The target is the protein GrpE from the DPANN group.

Target sequence: MTCNCEKKEDNQENCMCEEKHEYLDDLKRLQAEFENFIKRSEKEKKYYIEYGVCEFMGKLVDLFDDLDRAMKIVRETGSGEMVQGLEMVYNNFKEILEKEGVKEIVANGCLLDPNLHEVLEVIEGKENYIIEELQKGYMFKDRLLRTAKVRVGKGENNEL

Starting minibinder, the first reference: NEEKREIVRELERILRMAERIRAGLRDVLAVFNFLIAALESKDDPSDDDKRRLRALERVIRYIERLLREINRLMEEIEDEIEEIENN

Co-folded model of the target and the binder:
């Protein structure tokens, strides 16, 4: 049906023109809805990928904790050959994690940030400052893999 | 589709990381087992030799546990890849 812009005695031309504008508005609305769907779909896709990868990366970081503990034992009690051998693997593991975007959360000497740190104990020290790191925390790119576990200062006159 | 392929590529990258770490742990384990054998073959071990043997035994147990855990993780990743590719 073509829009006839020639005037008639009734308001049929105005009705036809209003219908055309209504269709154009509907097309613009549909295009906007499609664009919003695309944006939402891409955001959900990115989240799904990052969530799945983040879980397995977290398990790798947990293995790094165990290797770090073994490294401490070897440095305290082992021979130079034991230290050199295990240290090479430890450094390689650390480098692999860093290259893939795993970064250690800075804790010692920092002001407590509940988004990055988890308080296990409150002890003597400057209020709300991290006094001791008990377990390292990590970020993977822009996502939290695990908080740093810390002891925080209670400040003056706090009682436990 | 493209989403599934991207997930698989990322999982394969993690799998390769785990494989490299596992290879390094196996190399260290082999060296430490050799050192244990050398220490155990001594006729008159010193107190230092005995301390080193105990430290080696503790560290070997840690490494063996790490190897079991990384093997399990690699299997979980392989299973996830297969599940994605079959759906």
């Amino acid at each position: 049906m073509t829009c006839n812009c020639e005037k008639k005695e009734d308001n049929q031309e105005n009705c036809m023109c209003e219908e055309k504008h209504e269709y154009l508005d509907d097309l613009k609305r549909l295009q906007a809805e499609f664009e919003n769907f695309i944006k939402r779909s891409e955001k959900e896709k990115k989240y799904y990928i990052e969530y799945g990868v983040c879980e397995f990366m977290g398990k790798l970081v947990d293995l790094f904790d165990d290797l770090d503990r073994a490294m401490k034992i070897v440095r305290e009690t082992g021979s130079g050959e034991m230290v050199q051998g295990l240290e090479m693997v430890y450094n390689n593991f650390k480098e692999i994690l860093e290259k893939e975007g795993v970064k250690e959360i800075v804790a010692n000497g920092c002001l407590l940030d509940p988004n990055l740190h988890e308080v296990l104990e409150v002890i003597e020290g400057k209020e709300n400052y991290i006094i001791e790191e008990l377990q390292k925390g990590y970020m993977f790119k822009d996502r939290l893999l695990r908080t740093a576990k810390v002891r925080v200062g209670k400040g003056e006159n706090n009682e436990l | 589709n493209e989403e599934k392929r991207e997930i698989v590529r990322e999982l394969e990258r993690i799998l390769r990381m785990a494989e490299r770490i596992r290879a390094g742990l196996r190399d260290v384990l082999a060296v430490f087992n050799f050192l244990i054998a050398a220490l155990e073959s001594k006729d008159d071990p010193s107190d230092d030799d005995k301390r080193r043997l105990r430290a080696l035994e503790r560290v070997i147990r840690y490494i063996e546990r790490l190897l079991r855990e990384i093997n399990r993780l690699m299997e979980e990743i392989e299973d996830e890849i297969e599940e994605i590719e079959n759906n």

All structures and binding changes here are computed predictions, not measurements.

## Design 1: E76→R

Does the binder with E76→R still hold onto the target as well as before?

Prediction: No, it holds on less well. E76, on the binder's second helix, forms a salt bridge with target K59. Arginine would put two positive charges together, which may explain why the variant cannot be placed reliably on the target. The starting binder remains the reference.

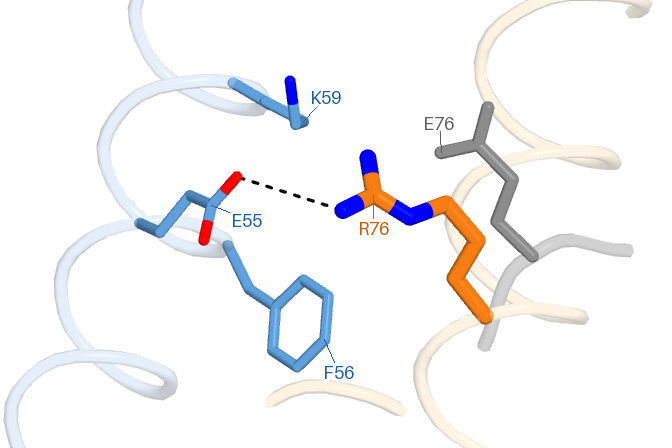
Binder E76→R near target E55, F56 and K59, with the old side chain gray, the new one orange and target residues blue. Throughout, dashed lines are the polar contacts of just the one model drawn; only those that persist from model to model count as bonds in the text.

## Design 2: L11→N

Is binding to the target lower or higher after L11→N?

Prediction: Higher. L11, on the binder's first helix, rests against target F56, and the more polar asparagine does the same, so the contacts do not explain the gain. N11 is carried forward in the new reference.

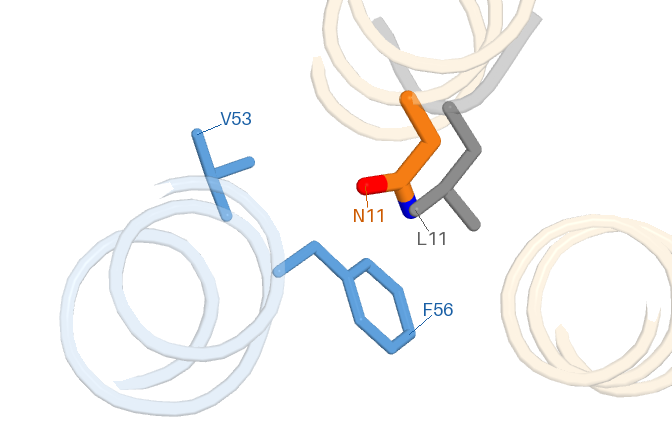
Binder L11→N beside target V53 and F56.

## Design 3: F32→W

Should we expect F32→W to leave binding intact, or change it?

Prediction: Change it, for the worse. F32, on the binder's first helix, lies against hydrophobic target residues M82 and L86. With tryptophan, no dependable complex emerges, perhaps because the larger ring does not fit there. The reference keeps F32.

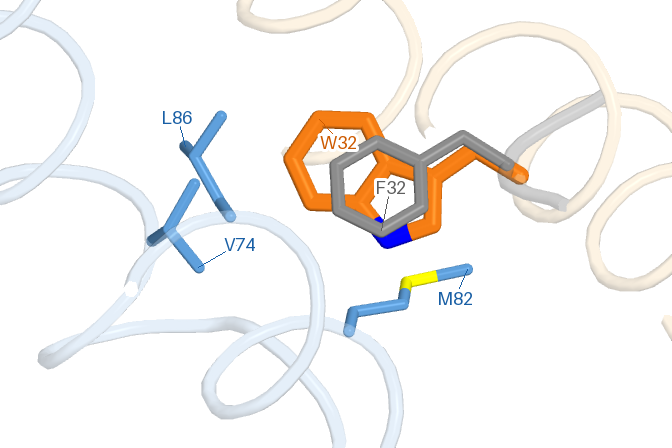
Binder F32→W with target V74, M82 and L86.

## Design 4: R52→T and E69→D

If R52→T and E69→D are made together, does binding suffer?

Prediction: Yes, binding suffers. On the binder's second helix, R52 contacts target S79, whereas threonine only grazes target M82. Binder D69 keeps glutamate's contact with target L63 but sits near the negative charge of target D66. Lost packing or repulsion could be responsible, and neither mutation is kept.

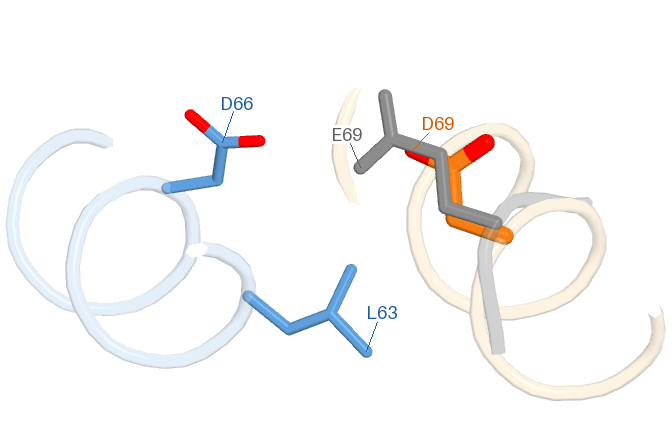
Binder E69→D beside target L63 and D66.

## Design 5: R13→S and L66→V

Do R13→S and L66→V give a better binder, a worse binder, or an equivalent one?

Prediction: A far worse binder. R13, on the binder's first helix, makes a salt bridge with target E100, though it also lies near target K141. L66, on its second helix, meets target L63, D66 and L67. The variant has no reliable placement, possibly because serine gives up the charge pair or valine reaches less far. The reference stands.

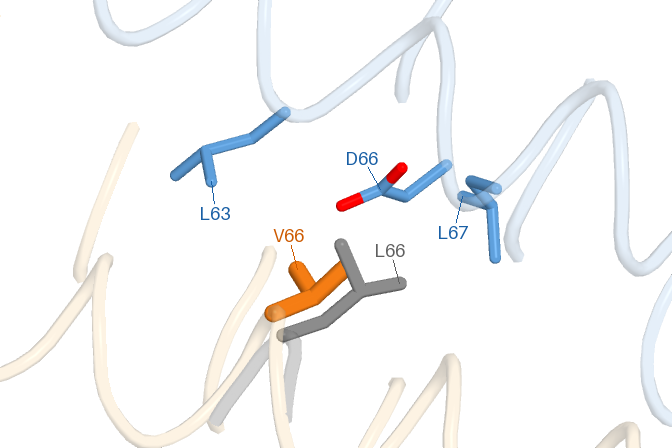
Binder L66→V among target L63, D66 and L67.

## Design 6: R20→I, F32→P and V59→I

With R20→I, F32→P and V59→I, does the binder hold on as well as the reference?

Prediction: No, it holds on far less well. In the reference, binder R20 touches target I96, binder F32 covers target M82 and L86, and V59 on the binder's second helix meets target I73 and V74. The new contacts are uncertain. Proline is a plausible culprit, since it removes the aromatic ring and tends to break helices, but it is not tested alone. All three are dropped.

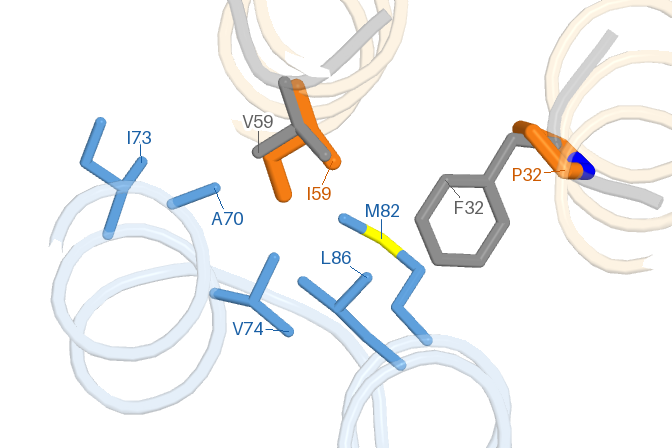
Binder V59→I and F32→P laid onto the reference pose, with target A70, I73, V74, M82 and L86.

## Design 7: L25→W, F32→Y and L56→F

Is binding lower or higher after L25→W, F32→Y and L56→F?

Prediction: Much lower. L25, on the binder's first helix, contacts target V89, while binder F32 and L56 converge on target M82 from different helices. All three replacements are larger, so crowding may be why no trustworthy complex is found. The reference is unchanged.

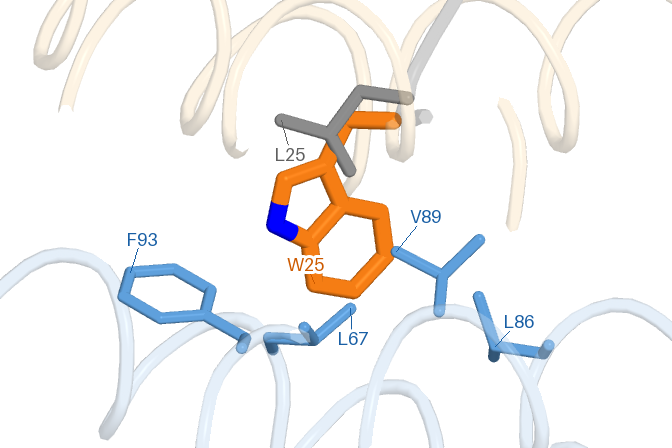
Binder L25→W laid onto the reference pose, with target L67, L86, V89 and F93.

## Design 8: L25→F and Y62→F

Should we expect L25→F and Y62→F to leave binding intact, or change it?

Prediction: Change it, for the better. Binder F25 keeps leucine's contact with target V89 and also reaches target F93. On the binder's second helix, the ring at 62 loses its hydroxyl and shifts from target A70 and I73 to L67 and A70. Elsewhere, binder F32 gains target G85, binder A55 gains target M82, and binder V59 trades target V74 for L86. Fuller hydrophobic packing is a likely reason, though the credit cannot be divided. Both mutations enter the reference.

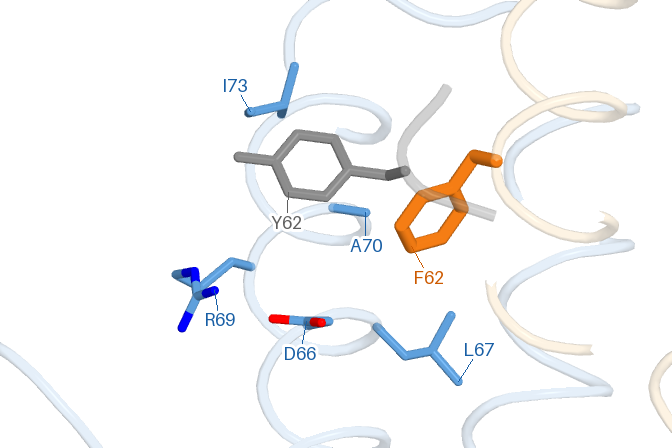
Binder Y62→F with target D66, L67, R69, A70 and I73.

## Design 9: E3→Q and E76→F

If E3→Q and E76→F are made, does binding suffer?

Prediction: Yes, it suffers greatly. E3, early in the binder's first helix, has no consistent target partner, while binder E76 pairs with target K59. The variant's position on the target is unresolved. Losing that salt bridge would fit the E76→R result, although E3→Q may contribute. Neither is kept.

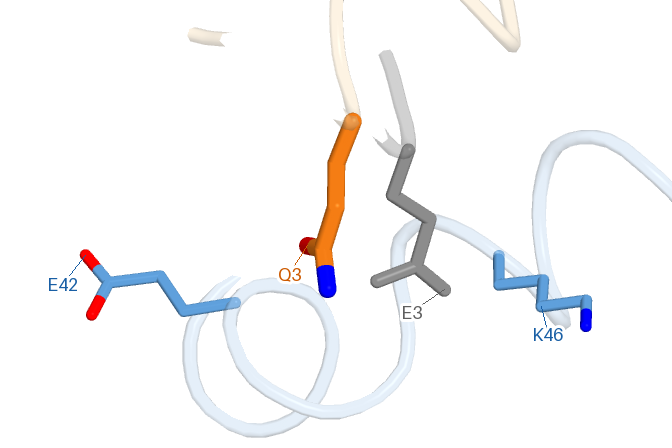
Binder E3→Q with target E42 and K46.

## Design 10: F32→L

Does F32→L make a better binder, a worse binder, or an equivalent one?

Prediction: A far worse binder. Binder F32 spans target M82, G85 and L86, and the leucine variant finds no convincing fit. Leucine is smaller and tryptophan larger, yet both do worse, suggesting that this patch suits the size and flat shape of phenylalanine. F32 stays.

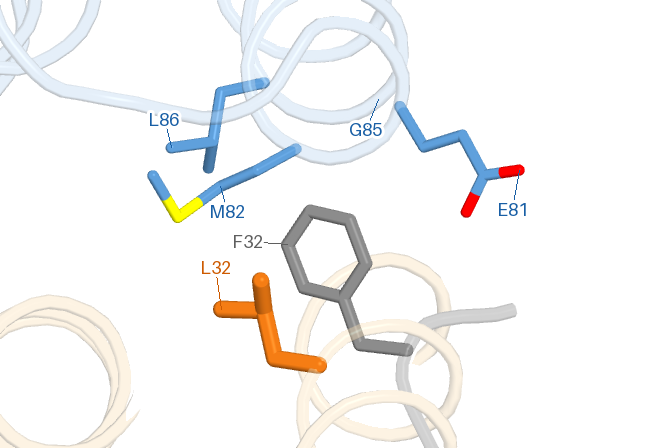
Binder F32→L beside target E81, M82, G85 and L86.

## Design 11: I21→Y

Does the I21→Y variant still hold onto the target as well as before?

Prediction: No, it holds on much less well. I21, midway along the binder's first helix, nestles against target F93 and I96. Tyrosine's contacts cannot be assigned with confidence, but its bulk and polar hydroxyl may suit this hydrophobic spot poorly. The reference keeps I21.

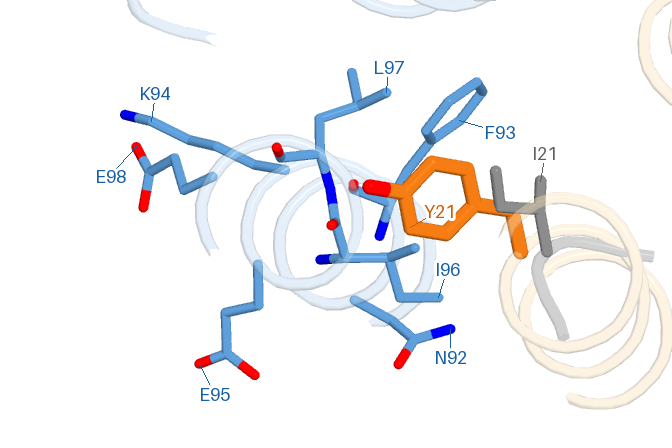
Binder I21→Y laid onto the reference pose, near target residues including F93, I96 and L97.

## Design 12: A55→Q

Is binding lower or higher after A55→Q?

Prediction: Higher. A55, on the binder's second helix, touches target M82. Glutamine preserves that contact and adds a hydrogen bond to the backbone of target T77, the probable source of the gain. Binder R20 also no longer lies near the like charge of target K99. Q55 joins the reference.

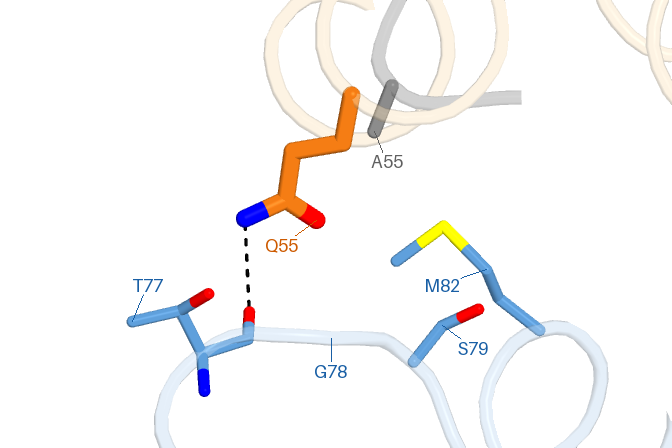
Binder A55→Q with target T77, G78, S79 and M82.

## Design 13: L35→I and Q55→N

Should we expect L35→I and Q55→N to leave binding intact, or change it?

Prediction: Change it, much for the worse. At 35, on the binder's first helix, isoleucine contacts target E81 as leucine does. Binder N55, however, loses both the hydrogen bond to target T77 and the packing against target M82. Asparagine is one carbon shorter than glutamine and probably cannot reach, though an effect of L35→I is not excluded. Both are discarded.

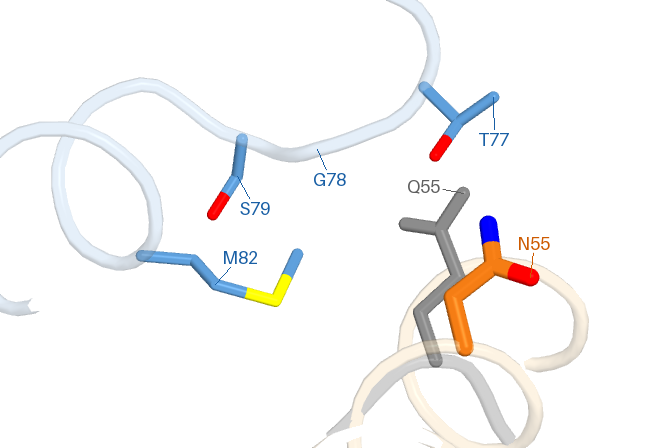
Binder Q55→N with target T77, G78, S79 and M82.

## Design 14: F32→R, F62→V and E69→D

If F32→R, F62→V and E69→D are made, does binding suffer?

Prediction: Yes, severely. In the reference, binder F32 covers target M82, G85 and L86, and binder F62 meets target D66, L67 and A70. Binder E69 touches target L63, close to target D66. The variant yields no reliable complex. A charge on a nonpolar patch, the loss of two rings or the shorter acid could each contribute. The reference stands.

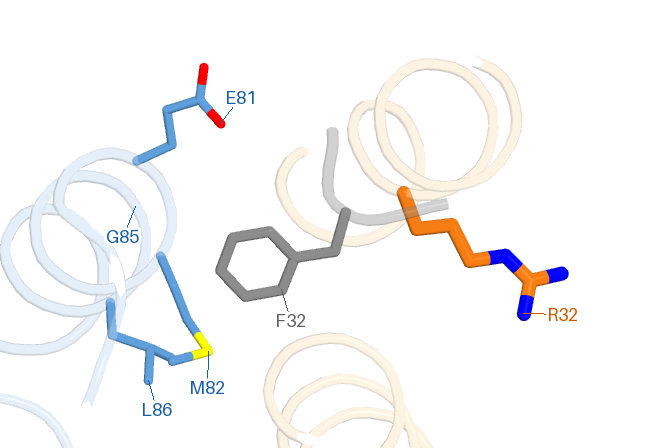
Binder F32→R laid onto the reference pose, with target E81, M82, G85 and L86.

## Design 15: E3→M, E10→A and L73→I

Do E3→M, E10→A and L73→I give a better binder, a worse binder, or an equivalent one?

Prediction: A better binder. On the binder's first helix, M3 settles against target K45, which glutamate only brushes. Binder A10 exchanges packing on target V53 for glancing contact with target I49 and V53. On the binder's second helix, I73 retains target K59 and L60 but loses target F56. Binder E6 now reaches target I49, and binder R13 is no longer near the like charge of target K141. New packing and less repulsion may outweigh the losses, but no single mutation can be credited. All three are kept.

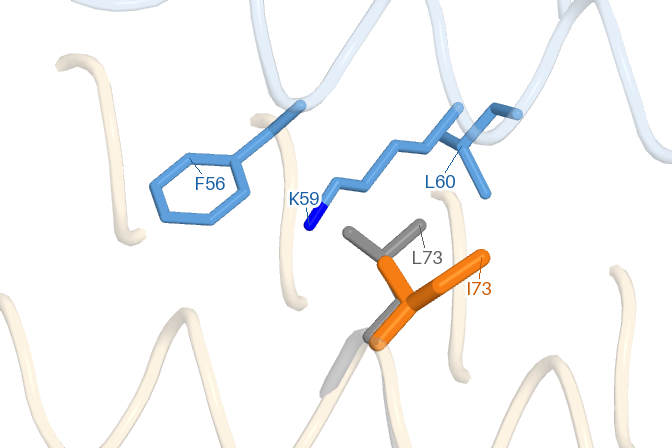
Binder L73→I beside target F56, K59 and L60.

## What the predictions favor

Design 15 is the best overall, with far better predicted binding than the start. It carries E3→M, E10→A, L11→N, L25→F, A55→Q, Y62→F and L73→I.

Final sequence: NEMKREIVRANERILRMAERIRAGFRDVLAVFNFLIAALESKDDPSDDDKRRLRQLERVIRFIERLLREINRIMEEIEDEIEEIENN

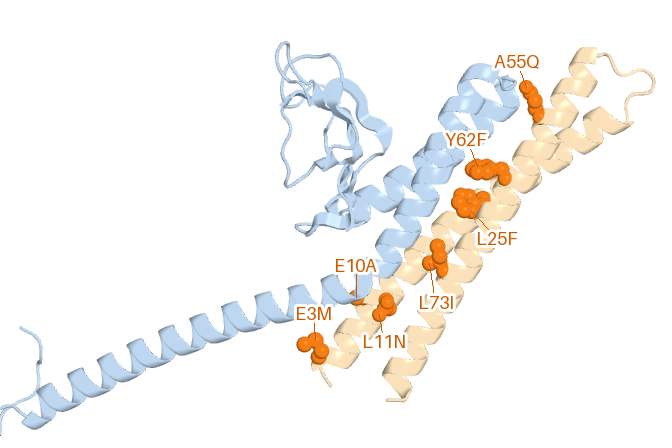
The final complex, with the target pale blue, the binder pale orange and side chains that differ from the start as orange spheres.

The predictions favor two helices presenting a closely fitted hydrophobic face. On the binder's first helix, that means isoleucine at 21 against target F93 and I96, and phenylalanine at 32 across target M82, G85 and L86. Phenylalanines at binder 25 and 62 are favored as a pair. On the second helix, binder V59 meets target M82 and L86, while binder L66, I70 and I73 cover target L60 and L63, though none of these is tested alone.

Around this face, the favored polar residues have suitable charge and reach: binder E76 opposite target K59, binder Q55 at the backbone of target T77 and, less certainly, binder R13 opposite target E100.

In the binder, the predictions argue against replacing F32 with either a larger or a smaller side chain, putting tyrosine at 21, or reversing the charge at 76. Shortening the side chains at 13, 55, 66 or 69 also looks unfavorable, although that evidence comes only from combined mutations.